The target is a DUF2635 domain-containing protein from Vibrio.

Target sequence: MNKAKTANAPKTELILAPNKGLLVRHPDGKPLSKEGEKVKRTAYWVRRLKDKSVIELEKLPEKKAVEAKTPTEDAKA

Starting antibody Fv, with each chain numbered sequentially: VH: QVQLVQSGAEVKKPGSSVKVSCKASGYIGTNDESHWVRQAPGQGLEWIGYIDPDFGGIEYNQKFKDKATITADESTNTAYMELSSLRSEDTAVYYCARGDTAMDYWGQGTLVTVSS VL: DIQMTQSPSTLSASVGDRVTITCSASSSVNILHWYQQKPGKAPKLLIYTTNKLASGVPARFSGSGSGTEFTLTISSLQPDDFATYYCHQDYYFPLTFGQGTKVEVK

A model of the two together, with the target as the first chain:
């Protein structure tokens, strides 16, 4: 195994979310997920980190859908 | 106004090294990437890499990773590229370039000639 | 690496002609620029991000395209437009240029 190459290899992916209050889009126009999204480490995304349009996350946040699962209480609206 | 001025032409022997400088004057915006691009005689453009001293990033085209070393001196607003172990196929004009969205500003080019 | 292939490699044209140069990418790219270069001079940015004119570039230049296919159009060729044109993808590392299209006097 090439540990030196792995330790020195550039990242190939980033986990990014828009910086607070910004709408950030992929180059094709689709919105970048507000919760965070895995993207390729491209020149485009590296520049969005530089200009602070996005922030880098360590990992994708877990959704809290499990905690809200099965609200069988049928609350009247 | 923005201007990139490169060091002068060099004639080198095979096996030697050369260091090309690129001094920027004026403000170039928020993107501090200093790119290096080469053009062999009669050939097209080839991207070597860039350095972004404020962000601390260096990117190389893997083709040139063992040939070129890109550095910068923020205090003088100068980027450098050193070419090592020169061979005749390294003969080219070497450009520096900068800009916010694309390479808006280019140096005048530095001809490096490698001959016996 | 993304290969950028221009067509034609050489184009003979007269002043007043409409000139179209195409650039094909080996995979979909999202950011493409066009540069003009005259002999003995550095390249000059013409079009950035597919279709936006760089500062000081005449309106006879335009760009279009998406995905893998892009075009540079000169609506009415002027004497100052005889040059070599390069497309450049600025999205994937390593950044890559097309091989160039030389526009010369017919």
């Amino acid at each position: 195994m090439n540990k030196a190459k792995t330790a020195n290899a550039p990242k190939t992916e980033l986990i990014l979310a828009p910086n607070k209050g910004l709408l950030v889009r992929h180059p094709d126009g689709k919105p970048l997920s507000k919760e965070g999204e895995k993207v390729k480490r491209t020149a485009y995304w590296v520049r969005r980190l530089k200009d602070k349009s996005v922030i880098e996350l360590e990992k994708l946040p877990e959704k809290k859908a499990v905690e809200a699962k099965t609200p069988t209480e049928d609350a009247k609206a | 106004q923005v201007q990139l001025v490169q060091s002068g032409a060099e004639v080198k022997k095979p096996g030697s090294s050369v260091k090309v400088s690129c001094k920027a004057s004026g403000y170039i915006g928020t993107n501090d990437e200093s790119h290096w691009v080469r053009q062999a005689p009669g050939q097209g453009l080839e991207w070597i890499g860039y350095i972004d001293p404020d962000f601390g990033g260096i990117e190389y085209n893997q083709k040139f990773k063992d040939k070129a070393t890109i550095t910068a001196d923020e205090s003088t607003n100068t980027a450098y590229m050193e070419l090592s172990s020169l061979r005749s196929e390294d003969t080219a004009v070497y450009y520096c370039a900068r800009g916010d969205t694309a390479m808006d500003y280019w140096g005048q080019g530095t001809l490096v000639t490698v001959s016996s | 690496d993304i290969q950028m292939t221009q067509s034609p490699s050489t184009l003979s044209a007269s002043v007043g002609d409409r000139v179209t140069i195409t650039c094909s990418a080996s995979s979909s790219v999202n950011i493409l620029h066009w540069y003009q270069q005259k002999p003995g001079k550095a390249p000059k940015l013409l079009i950035y991000t597919t279709n936006k004119l760089a500062s000081g570039v005449p309106a006879r230049f335009s760009g279009s395209g998406s995905g893998t296919e892009f075009t540079l159009t000169i609506s009415s060729l002027q004497p100052d437009d005889f040059a070599t044109y390069y497309c450049h993808q600025d999205y994937y590392f390593p950044l890559t240029f097309g091989q160039g299209t030389k526009v010369e006097v017919k």

All structures and binding effects described here come from computation rather than experiment.

## Light-chain F93->Y

Q: Light-chain F93, in CDR-L3, rests against target T42, A43 and V46. What happens when F93->Y adds a hydroxyl to its ring?

A: The result is a predicted loss, so the starting design remains the template, the best design so far on which each variant is built. The variant has no reliable modelled pose, which leaves the cause unclear.

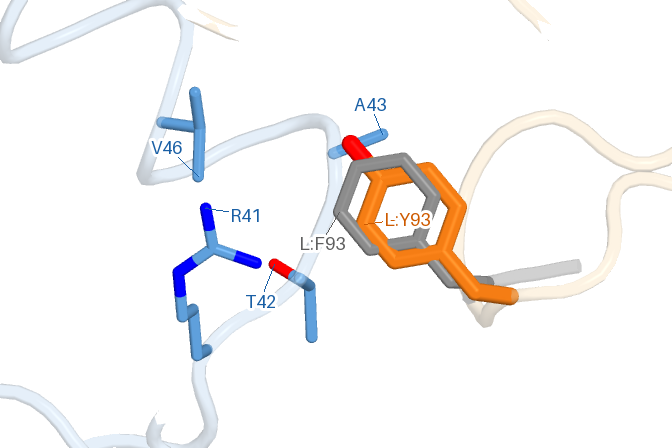
Light-chain F93->Y laid onto the template's pose near target R41, T42, A43 and V46, with the old side chain gray, the new one orange and target residues blue. In every panel, a dashed line is a polar contact in that particular model; the text counts only contacts that most of the models share.

## Heavy-chain E33->D

Q: Heavy-chain E33, in CDR-H1, forms salt bridges with R47 and K50 on a target helix. How does the shorter acid of E33->D fare?

A: It brings a predicted loss, and E33 stays. The new contacts are uncertain, but aspartate keeps the charge while giving up a methylene group, so reach probably matters here.

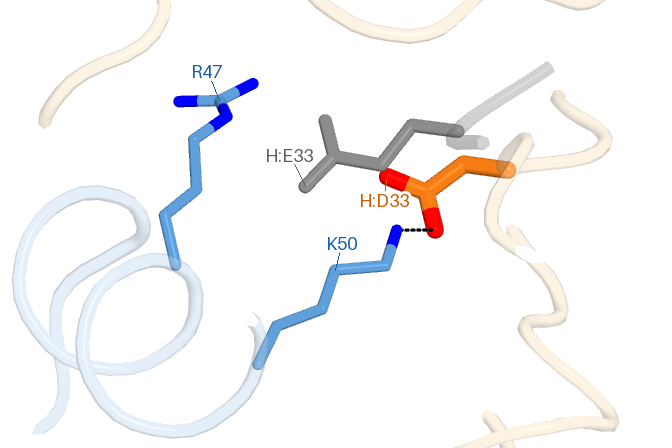
Heavy-chain E33->D with target R47 and K50.

## Heavy-chain G57->M

Q: Heavy-chain G57, in CDR-H2, has no consistent contact with the target. What does G57->M do?

A: It gives a predicted gain, and M57 joins the template. The methionine lies against target V46. Its flexible, nonpolar side chain likely covers a hydrophobic spot on the helix that glycine cannot reach.

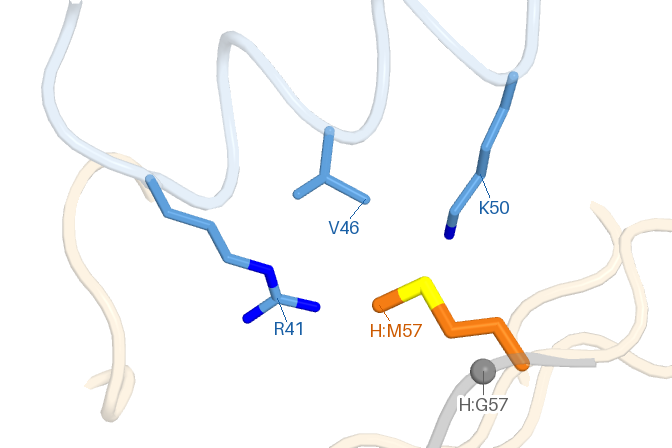
Heavy-chain G57->M with target R41, V46 and K50.

## Heavy-chain F55->Q

Q: The ring of heavy-chain F55, also in CDR-H2, sits against target L49 and K50. What follows from the polar replacement F55->Q?

A: A large predicted loss follows, and the template keeps F55. No dependable pose emerges. Leucine and the hydrocarbon stem of lysine offer a greasy surface, which an amide would probably cover poorly.

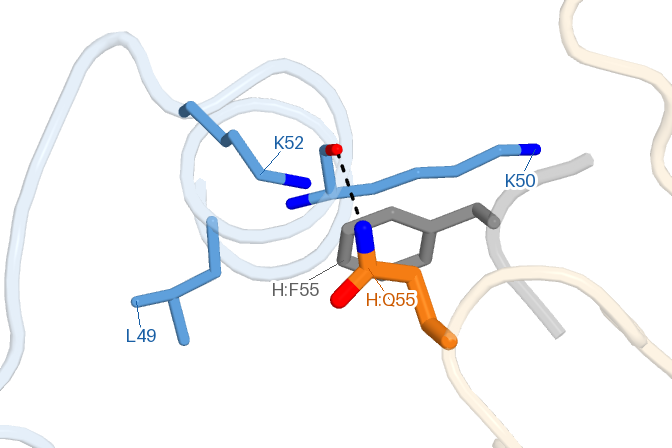
Heavy-chain F55->Q beside target L49, K50 and K52.

## Light-chain F93->D

Q: In the current template, light-chain F93 touches target T42 and A43. What if F93->D puts a small acid there?

A: This is a predicted loss and is not carried forward. The variant cannot be placed with confidence. Plausibly, it gives up the ring's packing and brings a charge next to target residues that cannot balance it.

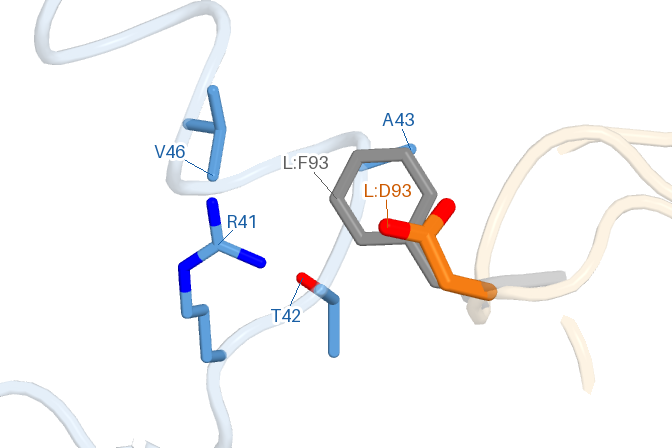
Light-chain F93->D laid onto the template's pose, with target R41, T42, A43 and V46.

## Heavy-chain E33->Y

Q: Heavy-chain E33 pairs with the positive charges of target R47 and K50. How does an aromatic replacement, E33->Y, compare?

A: The predicted loss is large, and the template is unchanged. There is no trustworthy pose to inspect, but neutral tyrosine cannot form salt bridges, and its bulk may also be hard to fit.

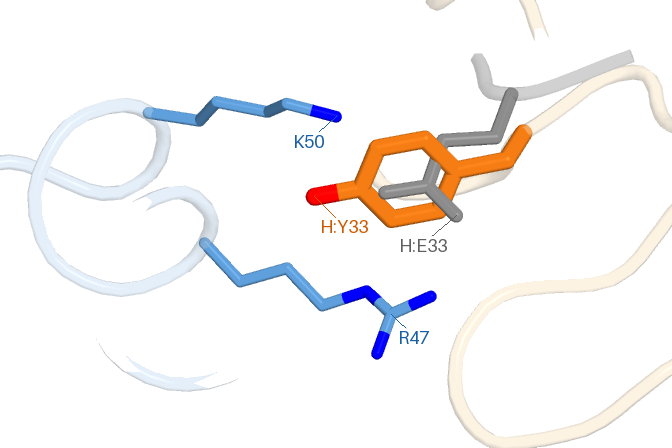
Heavy-chain E33->Y laid onto the template's pose, with target R47 and K50.

## Heavy-chain M57->Y

Q: Heavy-chain M57 leans on target V46. What comes of exchanging its flexible chain for a ring with M57->Y?

A: The exchange ends in a predicted loss, so methionine stays. The binding geometry is unresolved, though a rigid ring may fit beside target V46 less easily than a chain that can bend.

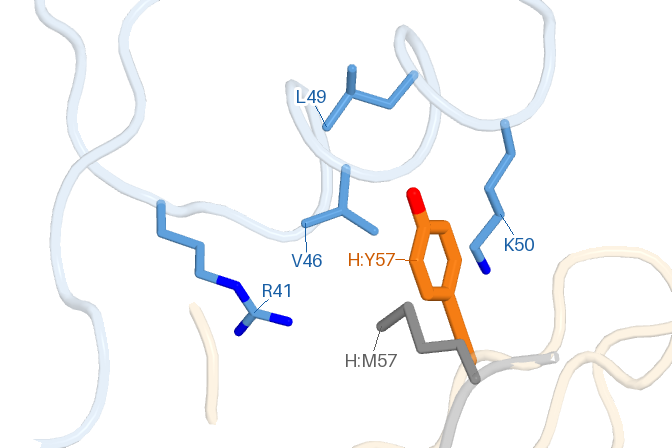
Heavy-chain M57->Y laid onto the template's pose, near target R41, V46, L49 and K50.

## Light-chain Y92->D

Q: Light-chain Y92, in CDR-L3, lies against target K40 on a strand and T42 in a loop. What is the effect of Y92->D?

A: The effect is a predicted gain, and D92 enters the template. Aspartate still touches target K40 and T42, and it adds a salt bridge to K40. That charge pairing likely outweighs whatever the larger ring provided.

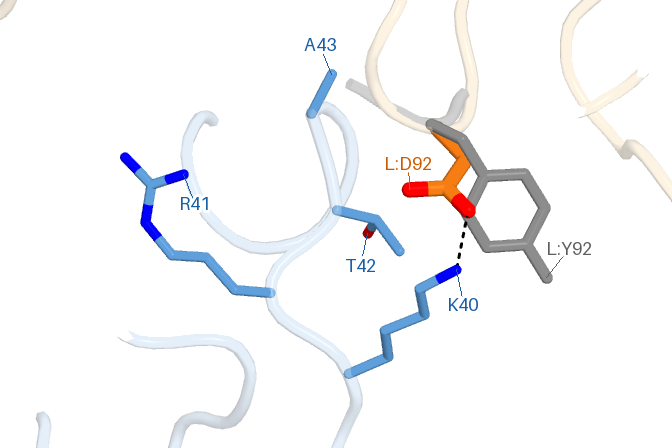
Light-chain Y92->D with target K40, R41, T42 and A43.

## Heavy-chain E33->W

Q: What happens when heavy-chain E33->W puts an indole ring in place of the acid that bridges to target R47 and K50?

A: The variant shows a large predicted loss and is set aside. Tryptophan contacts target A43, V46 and R47 in a shifted pose, and heavy-chain D100 gains a backbone hydrogen bond to target R47. However, the salt bridges at position 33 vanish, as do the hydrogen bond from heavy-chain Y50 to target K50 and the backbone hydrogen bond between light-chain D90 and target R47. The added packing apparently cannot make up for this polar network.

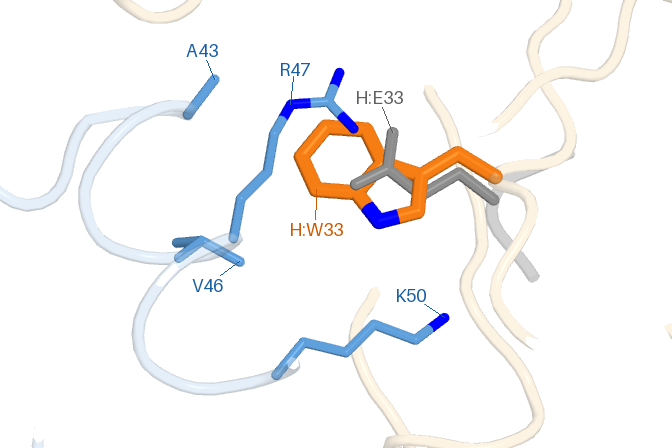
Heavy-chain E33->W with target A43, V46, R47 and K50, the template laid onto the new pose.

## Light-chain N30->Y and F93->Y

Q: Light-chain N30, in CDR-L1, touches target P27, while light-chain F93 meets target T42 and A43. What do N30->Y and F93->Y do together?

A: Together they yield a predicted gain, and both pass into the template. Each tyrosine keeps its predecessor's partners, and heavy-chain M57 now also reaches target K50.

Aromatic rings often pack well against proline, which may help light-chain Y30. Still, N30->Y is never tested alone, and F93->Y alone gives a predicted loss on an earlier template, so neither replacement can be given the credit.

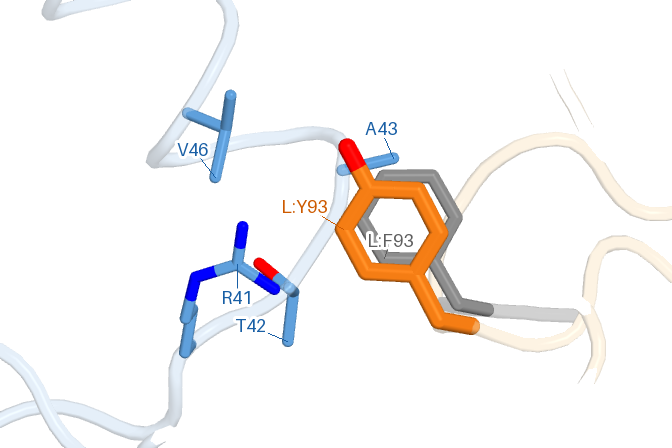
Light-chain F93->Y, one of the paired replacements, with target R41, T42, A43 and V46.

## Light-chain Y91->F

Q: Light-chain Y91, in CDR-L3, nestles against target P27 and Y44, and its backbone hydrogen-bonds to the backbone of target A43 and Y44. What does removing its hydroxyl through Y91->F change?

A: Predicted binding is essentially unchanged, and the template retains Y91. Phenylalanine makes the same contacts, suggesting that the ring and main chain do the work while the hydroxyl adds little.

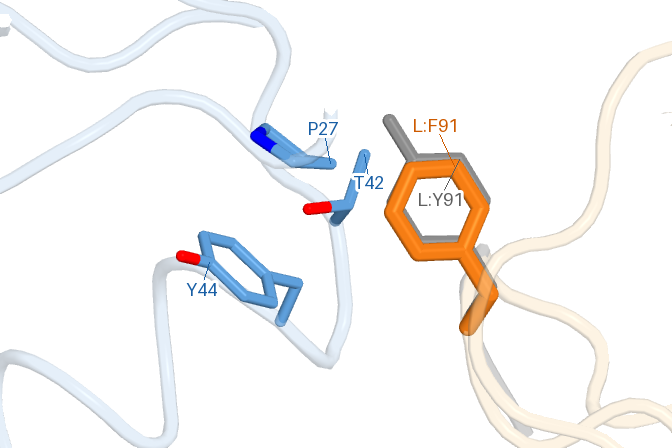
Light-chain Y91->F with target P27, T42 and Y44.

## Light-chain Y93->W

Q: Light-chain Y93 sits against target T42 and A43. How does the bigger ring of Y93->W fare?

A: It produces a predicted loss, so Y93 stays. Tryptophan keeps those contacts and extends to target R41 and V46. Elsewhere, heavy-chain Y50 loses its hydrogen bond to target K50, heavy-chain M57 loses contact with that lysine, and light-chain D92 no longer packs against target K40. The extra bulk seems to unsettle other parts of the interface.

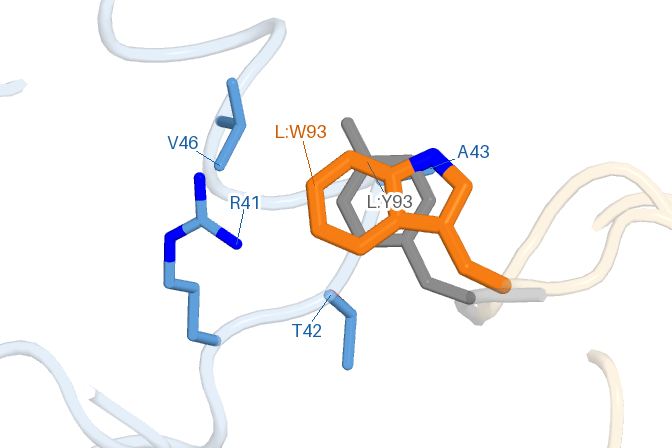
Light-chain Y93->W beside target R41, T42, A43 and V46.

## Light-chain D90->H

Q: Light-chain D90, in CDR-L3, holds target R47 through a salt bridge and a backbone hydrogen bond. What results from D90->H?

A: A large predicted loss results, and D90 is kept. Histidine touches target R47 and hydrogen-bonds to it, but forms no salt bridge. The pose also moves, breaking the bond from heavy-chain Y50 to target K50 and parting heavy-chain F55 from target L49. A hydrogen bond appears to be a poor substitute for negative charge here.

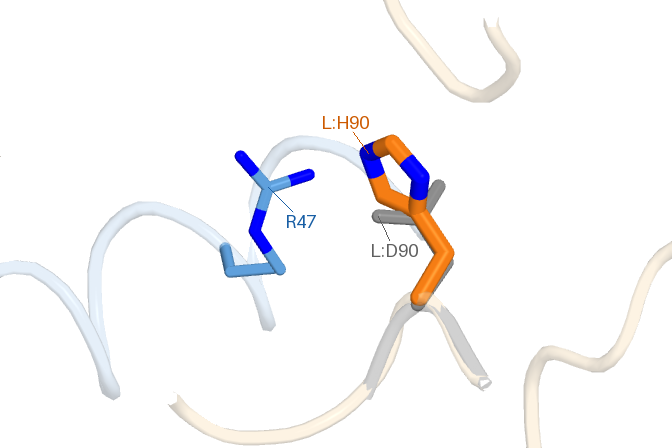
Light-chain D90->H with target R47, the template laid onto the new pose.

## Light-chain D90->N

Q: Light-chain D90->N turns the acid paired with target R47 into an amide of nearly the same size. How does it compare?

A: It too is a large predicted loss, leaving the template as it is. Its pose is uncertain, but because the side chain's shape changes so little, the missing charge is the likeliest cause.

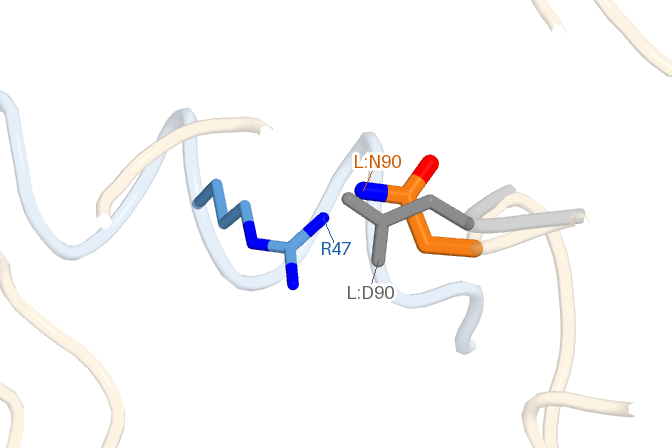
Light-chain D90->N laid onto the template's pose, with target R47.

## Heavy-chain F55->L

Q: Heavy-chain F55 covers target L49 and K50. What happens with F55->L, which is smaller but still hydrophobic?

A: The outcome is a predicted loss, and F55 remains. Leucine touches target K50 but not L49, and the antibody shifts. Around target K50, heavy-chain N31 gains packing and a backbone hydrogen bond, while heavy-chain Y50 loses its hydrogen bond and heavy-chain M57 its packing. Taken with the glutamine variant, this suggests that the site favors both nonpolar character and the breadth of a ring.

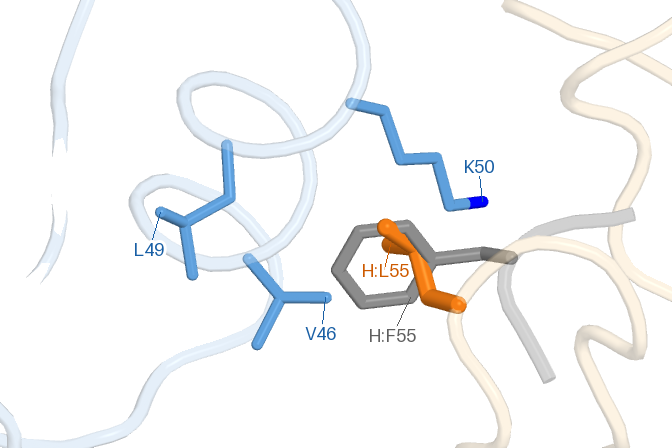
Heavy-chain F55->L with target V46, L49 and K50.

## Light-chain D92->N

Q: Light-chain D92 touches target K40 and T42 and forms a salt bridge with the lysine. What does the neutral replacement D92->N do?

A: It leads to a predicted loss, so the template keeps D92. Asparagine contacts only target T42, and heavy-chain F55 slips off target L49. As with Y92->D, the comparison points to the value of a negative charge opposite target K40.

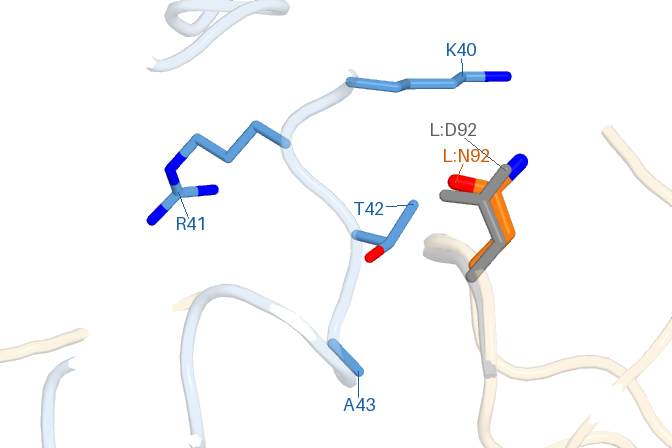
Light-chain D92->N with target K40, R41, T42 and A43.

## The resulting design

The best design overall carries heavy-chain G57->M and light-chain N30->Y, Y92->D and F93->Y. It shows a large predicted gain over the start, and its interface is modelled with confidence.

Final sequence: VH: QVQLVQSGAEVKKPGSSVKVSCKASGYIGTNDESHWVRQAPGQGLEWIGYIDPDFGMIEYNQKFKDKATITADESTNTAYMELSSLRSEDTAVYYCARGDTAMDYWGQGTLVTVSS VL: DIQMTQSPSTLSASVGDRVTITCSASSSVYILHWYQQKPGKAPKLLIYTTNKLASGVPARFSGSGSGTEFTLTISSLQPDDFATYYCHQDYDYPLTFGQGTKVEVK

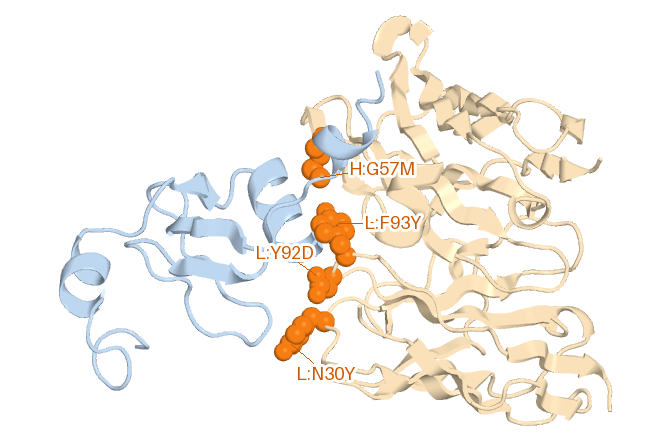
The whole final complex, with the target pale blue, the antibody pale orange and side chains that differ from the start as orange spheres.

## What this target wants from a binder

The predictions favor acids facing the target's basic residues: heavy-chain E33 for R47 and K50, light-chain D90 for R47, and light-chain D92 for K40. Heavy-chain D52 and Y50 also engage target K50, and heavy-chain E59 pairs with target R41, although no variant tests these positions.

Around the charges, the predictions favor well-fitted nonpolar packing: phenylalanine at heavy-chain 55 across target L49 and K50, and flexible methionine at heavy-chain 57 against target V46 and K50. Light-chain 91 accepts tyrosine or phenylalanine against target P27 and Y44, with its backbone hydrogen bonds preserved. Tyrosines at light-chain 30 and 93 are supported only as a pair.

The changes predicted to cost most are removing the acid at light-chain 90, putting a large aromatic at heavy-chain 33 and placing glutamine at heavy-chain 55. The predictions also argue against shortening heavy-chain E33 or F55, putting tyrosine at heavy-chain 57, neutralizing light-chain D92, and using aspartate or tryptophan at light-chain 93. A bigger side chain that touches more of the target can still be a predicted loss when the surrounding contacts give way.